The target is PNPL.19, from Nocardiopsis, shown as a sequence that may be one domain of the protein: MNSTVITSFGYRHPGGIPTNADLVVDLRHRLYNPPEDPKVRAAMVAATGLEEHVRAYVLATDGADEVISEILAAMDTLRAQKGRPLRVAIGCQGGRHRSVVIAAEVASATGATVVHRDVTLPVIR

The starting design is a minibinder of 63 residues: QKKFELSLGNTEDLLEYFEREYGDPNAILIEVTPNYALFLSEDGTLYIVILPTEEEEEEEDDF

This is the structural model for those sequences.
């Protein structure tokens, strides 16, 4: 039975990296693709990766498929090596957009449970 | 700025980055590609750090 848990989080939040993770994915340096129009960007920043238009936008960013593929490959290797379900943490700066979308996609592809730790928290300045 | 230390091609800089960012001076760098660096920390946690595609990229907001 697949009881792997994938937790999305934000590095800016005081909770830090989720504890006891087998795999940590650091998205802070890639997939940063804010809309050029300031009003559209502000609306997306205020929204979250739980919303379809944000999800679609993040997934359309160059490199998103490759990032997902690399995470899946690492999970396959670790699960085979450990012989048990994994605890996976996927983080971006705020934990509301990139990590939420990527974690949901990885969970869907693997049948894992997803937990979005920071998605409902206020934007941290 | 400090993400520039993640540029491909310098194992010592990547390990130094990992120690600074994650606090583990004894991590092993398992794999480096243009897209990611894979670190195994001393406590057994595997880290995938997704690397920047360009030399200077600034994050101006929380997107």

The site has two main parts. The binder's third strand pairs with the target's backbone at D22, V24 and D26, beside a helix bearing target V67, E70, I71, A74 and L78. The binder's acidic tail runs past target Y32 and several arginines, ending with F63 among target P34, M44, Y57 and H97. Nearby, binder helices meet target Y11, R28 and H29. All structures and binding effects described here are computed predictions, not measurements.

## Round 1: E59S

Binder E59, in the tail, lies against target Y32 and forms a salt bridge with target R98. Serine is predicted to be tolerated, with no clear gain, so the starting design stays. S59 gives up the bridge but hydrogen-bonds to Y32, while binder D62 pairs with target R96. The tail seems able to trade one polar contact for another.

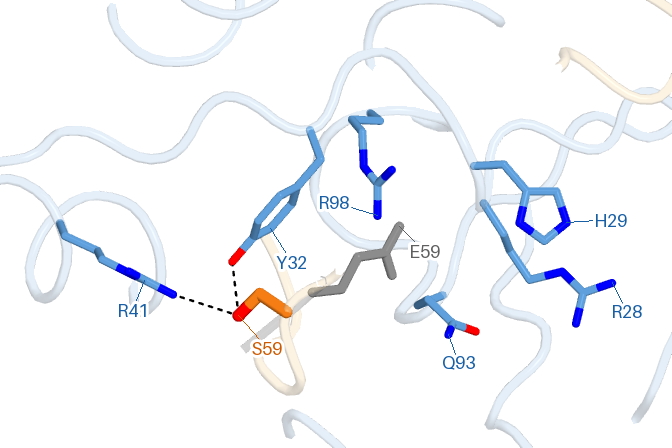
E59S near target Y32 and R98, with the old side chain gray, the new one orange and target residues blue. Only one of the repeated predictions is pictured each time, with dashes for its possible hydrogen bonds; a bond that most other predictions lack is treated as absent in the text.

## Round 2: I50M

Binder I50, on the third strand, pairs with the backbone of target D26 and packs against target R30 and V67. With methionine the design is predicted to bind more tightly, and it becomes the best design so far. M50 keeps those contacts and also reaches target V25 and I71. Its longer, flexible side chain probably fills the hydrophobic space between the target's strand and helix better than branched isoleucine does.

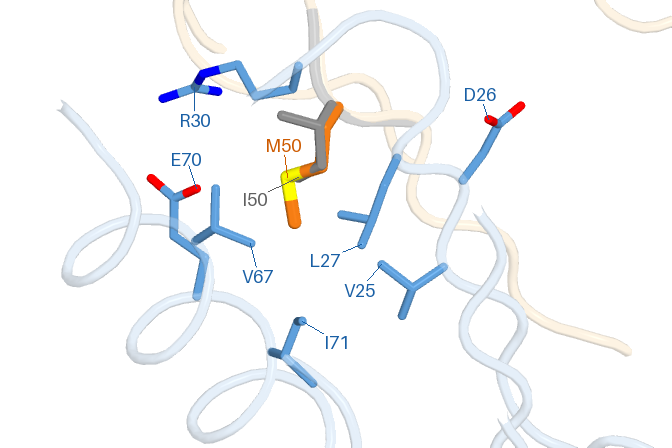
I50M among target V25, R30, V67 and I71.

## Round 3: E59R

In the M50 design, the charge of binder E59, which touches target Y32 and R98, is reversed. Predicted binding is about the same, and the change is set aside. R59 still rests on Y32 without the salt bridge, again suggesting that this bridge is dispensable.

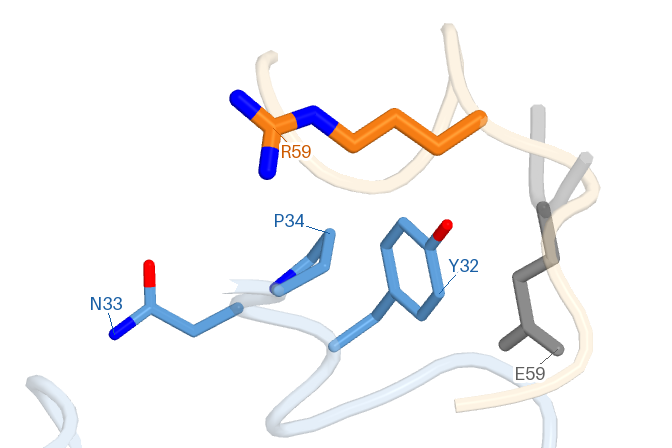
E59R near target Y32, N33 and P34, with the old binder laid onto the new pose.

## Round 4: D62T

Binder D62 forms a salt bridge with target R12, hydrogen-bonds to target G94 and H97, and touches target V123. The model finds the threonine variant about as likely to bind, so aspartate stays. T62 retains the backbone bond to H97 and packs against target V45 and V123, which may offset the lost polar contacts.

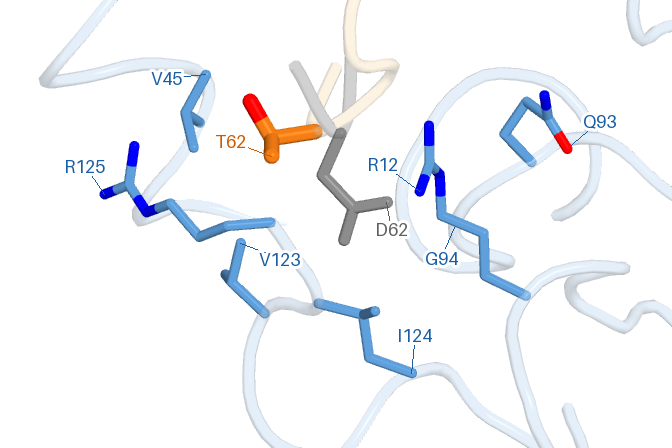
D62T beside target R12, V45, G94 and V123.

## Round 5: E21Y, Y36E and D62F

Binder E21, on the second helix, pairs with target R28; Y36, on the second strand, rests on target E70; and D62 bridges to target R12. Changed together, they give a far poorer predicted binder, which is discarded. Y21 only grazes R28, E36 puts a negative charge beside E70, and F62 packs against target V45, V123 and R125. Charge repulsion and lost salt bridges are plausible causes, though no single change can be blamed.

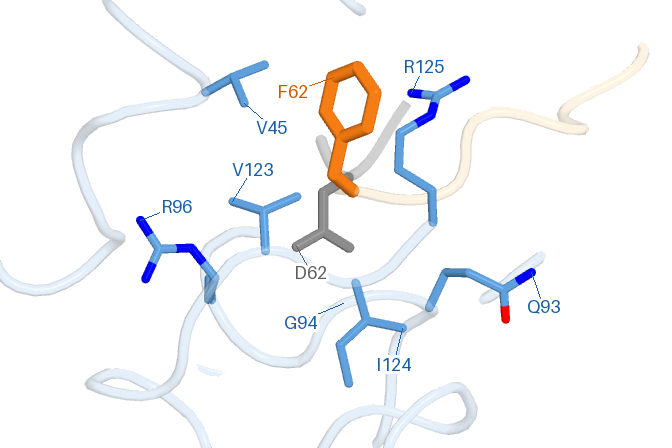
D62F near target V45, V123 and R125.

## Round 6: L46A

Binder L46 pairs with the backbone of target D22 and V24 and touches target L23 and L78. Alanine leaves predicted binding essentially unchanged and is not adopted. A46 loses L23 but keeps L78 and the strand pairing, so the backbone appears to matter more here than side-chain bulk.

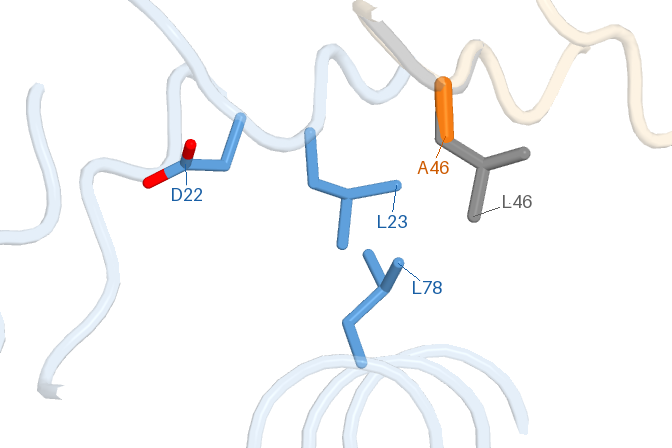
L46A beside target D22, L23 and L78.

## Round 7: Y22Q, L46K and E59D

Binder Y22, on the second helix, hydrogen-bonds to target Y11 and D26 and packs against target Y11 and I17. L46 touches target L23 and L78, and E59 target Y32 and R98. The combination is predicted to be damaging and is dropped. Q22 retains only a faint contact with I17, whereas K46 keeps the strand pairing and bonds to target Q81, and D59 keeps its salt bridge. Losing the tyrosine is the likeliest cause, although it is not tested alone.

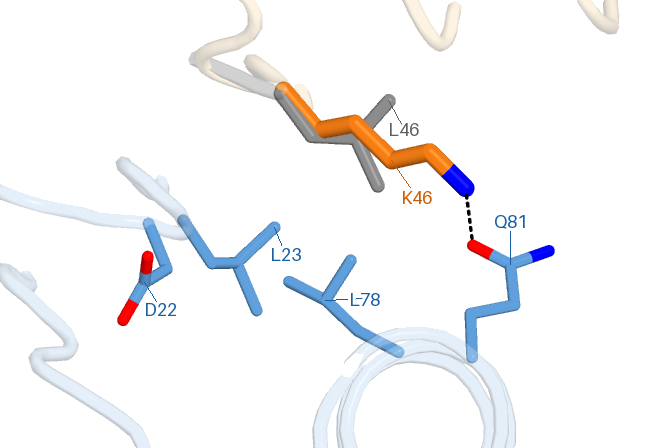
L46K near target L23, L78 and Q81.

## Round 8: D62N

Binder D62, which contacts target R12, G94, H97 and V123, is replaced by its neutral amide. By the model, binding is neither more nor less likely, and the best design so far stands. N62 hydrogen-bonds to R12 and to the backbone of target I124, suggesting that a negative charge is optional here.

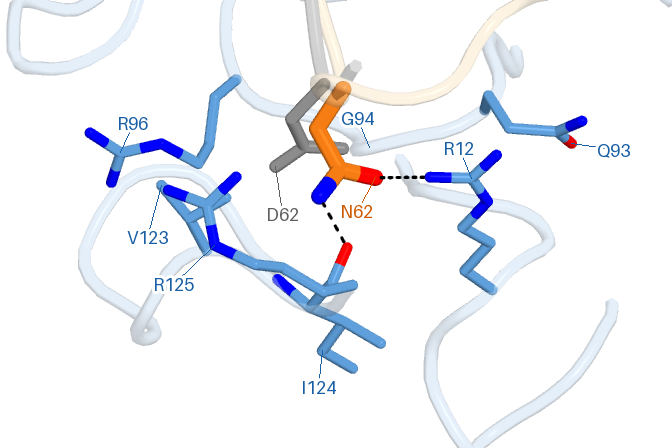
D62N among target R12, G94, V123 and I124.

## Round 9: E57P

Binder E57, in the tail, only brushes target Y32. Proline is predicted to be tolerated without benefit and is not kept. Its ring packs against Y32, but binder D62 loses its hydrogen bond to target G94, and these effects may cancel.

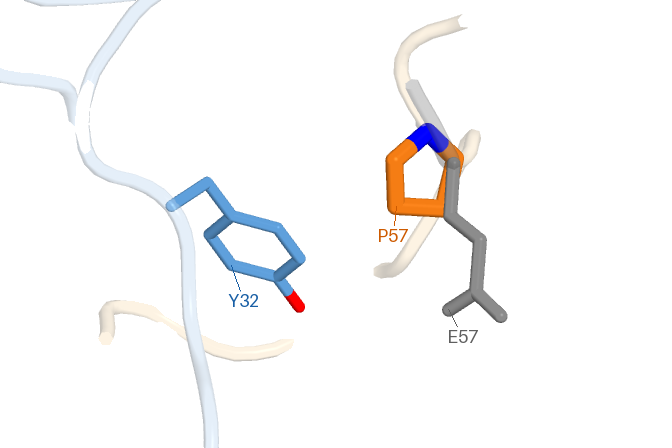
E57P beside target Y32.

## Round 10: L46I, L51V and F63W

Binder L46 touches target L23 and L78, L51 makes a backbone hydrogen bond to target R30, and F63 sits among target N33, P34, P35, M44, Y57 and H97. The variant is predicted to bind more weakly and is rejected. I46 preserves the leucine's contacts, but V51 loses the bond to R30. W63 gains target Y32 and V58 while losing P35, and several polar contacts along the tail disappear. The larger ring may displace the tail, though V51 could equally be responsible.

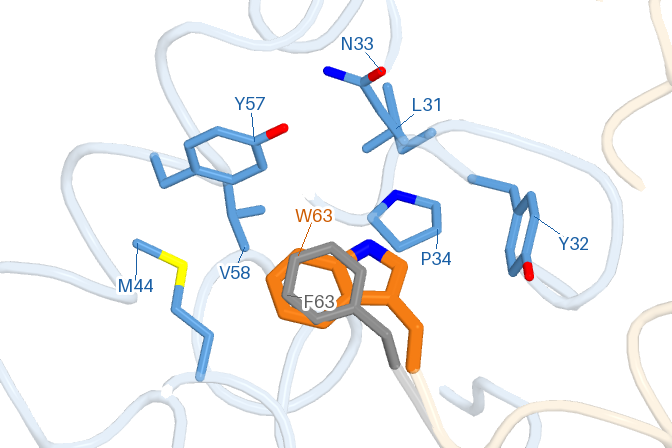
F63W among target Y32, P34, M44, Y57 and V58.

## Round 11: E21D, V49L and D62L

Binder E21 pairs with target R28, V49 on the third strand lies against target D26, and D62 contacts target R12, G94 and H97. Together the replacements make little predicted difference, and none is carried forward. D21 keeps the salt bridge despite sitting near the like charge of D26, L49 still touches D26, and L62 packs against target V45 and R125. Binder D61 takes over from E59 in pairing with target R98, another sign of an adaptable tail.

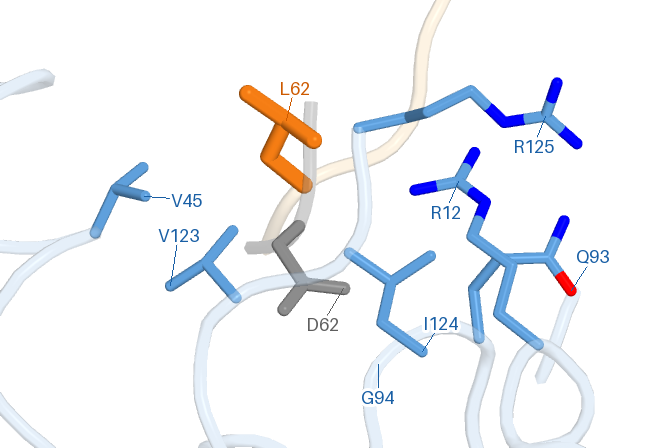
D62L near target R12, V45 and R125.

## Round 12: T11P, L46H and I48M

Binder T11, on the second helix, has no lasting target contact. L46 touches target L23 and L78, while I48 touches L23 and pairs with the backbone of target V24 and D26. This set is predicted to be advantageous, and all three changes join M50 in the best design so far. P11 stays off the interface, and H46 keeps L78 and the strand pairing. M48 exchanges L23 for target V25, E70, I71 and A74. Its reach toward the helix resembles that of M50 and is the most plausible source of the gain, though its effect is not isolated.

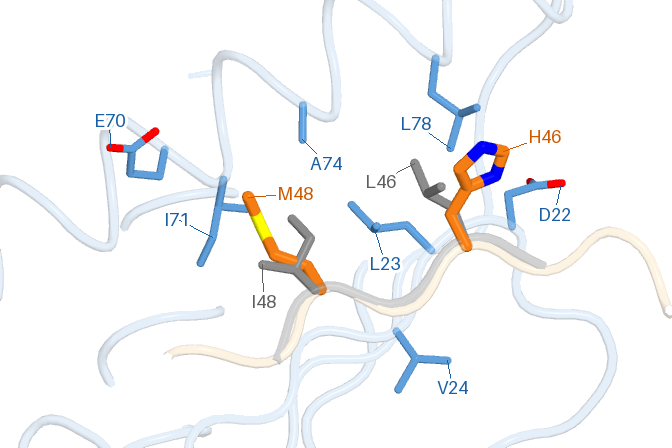
I48M and L46H near target L23, E70, I71, A74 and L78.

## Round 13: Y22F, E58Y and E59S

In this new background, binder Y22 hydrogen-bonds to target Y11 and D26, E58 has no stable contact, and E59 barely reaches target Y32. The variant is less likely to bind, by the model, and is not retained. F22 still packs against target Y11 and I17 but lacks the hydroxyl for hydrogen bonding. Y58 grazes Y32, and S59 touches Y32 and bonds through its backbone to target R12. Since E59S alone was neutral earlier, the missing hydroxyl is the leading suspect, although Y58 may contribute.

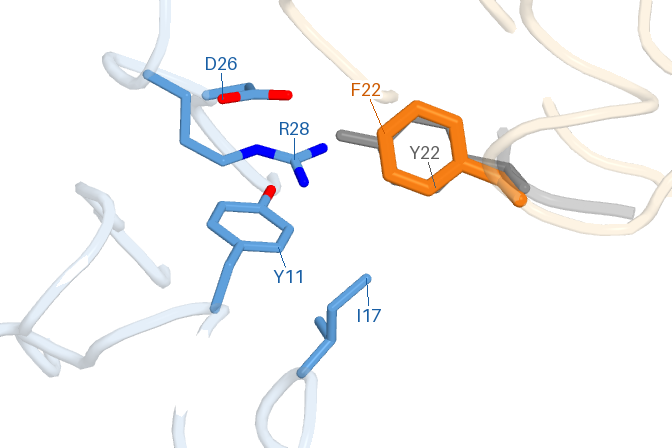
Y22F beside target Y11, I17 and D26.

## Round 14: T53G

Binder T53, in the loop after the third strand, packs against target R30. Glycine gives a comparable predicted binder, so threonine remains. G53 hardly touches R30, implying that this packing contributes little.

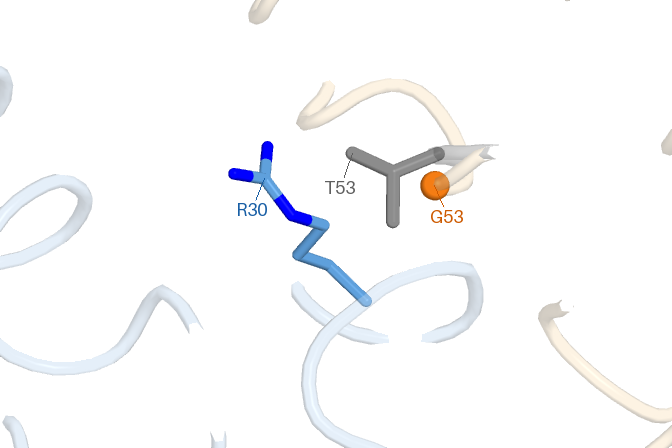
T53G next to target R30.

## Round 15: Y36F

Binder Y36 rests against target E70. Removing its hydroxyl has no clear effect on predicted binding, and tyrosine is kept. F36 packs against E70 too, so the ring seems sufficient for this contact.

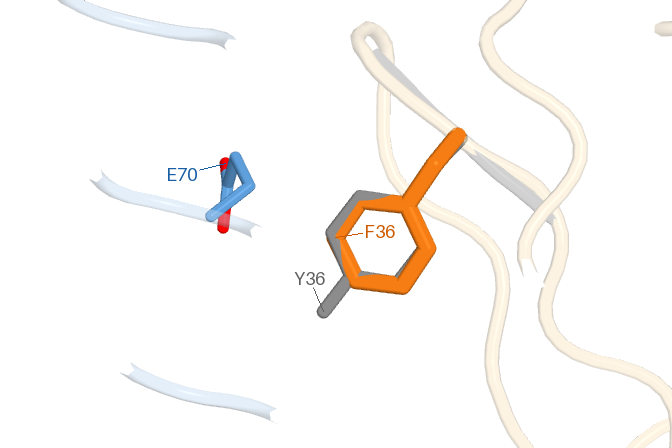
Y36F next to target E70.

## Round 16: N35K, Y47L and E60R

Binder N35, in a loop, hydrogen-bonds to target R30 and E70, and Y47, on the third strand, packs against target V24. E60 contacts target R12, R28 and Y32 and forms a salt bridge with target R98. Weaker binding is predicted, and the changes are discarded. K35 gains a salt bridge with target E66 and L47 still touches V24, but R60 only skims target H29 and Y32. A positive charge probably suits this arginine-rich patch poorly, though the other changes may share the blame.

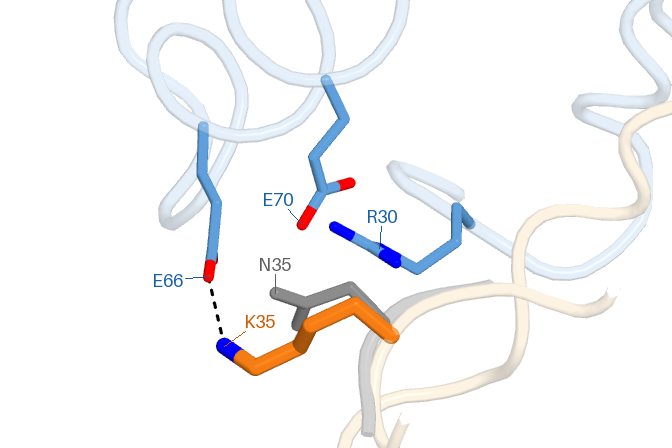
N35K near target R30, E66 and E70.

## The overall best design

The best predicted binder comes from round 12 and carries T11P, L46H, I48M and I50M: QKKFELSLGNPEDLLEYFEREYGDPNAILIEVTPNYALFLSEDGTHYMVMLPTEEEEEEEDDF

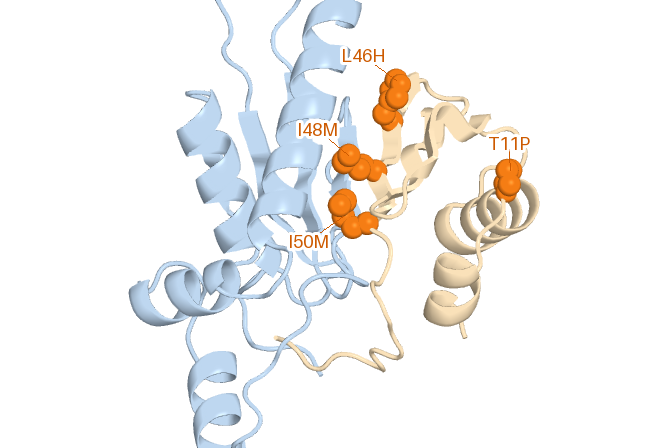
The final complex, with the target pale blue, the binder pale orange and side chains that differ from the start as orange spheres.

## What the target wants

The predictions favor a binder strand that pairs with target D22, V24 and D26 and extends long, flexible hydrophobic side chains toward target V25, V67, I71 and A74. Methionine at binder position 50 has the clearest support, while methionine at 48 is supported as part of a group. Position 46 needs little bulk, provided the backbone pairing holds.

Around that strand, the models favor tyrosine at binder position 22, bonding to target Y11 and D26, an acid at 21 facing target R28, and an aromatic ring at 36. In the tail, they favor keeping binder E60 near the target's arginines and F63 in its pocket, while positions 53, 57, 59 and 62 accept substitution with little predicted effect.

The changes to avoid are inferred from combined variants and are therefore less certain. They include removing the hydroxyl of binder Y22, placing an acid beside target E70, reversing the charge of binder E60, and replacing binder L51 with valine or F63 with tryptophan.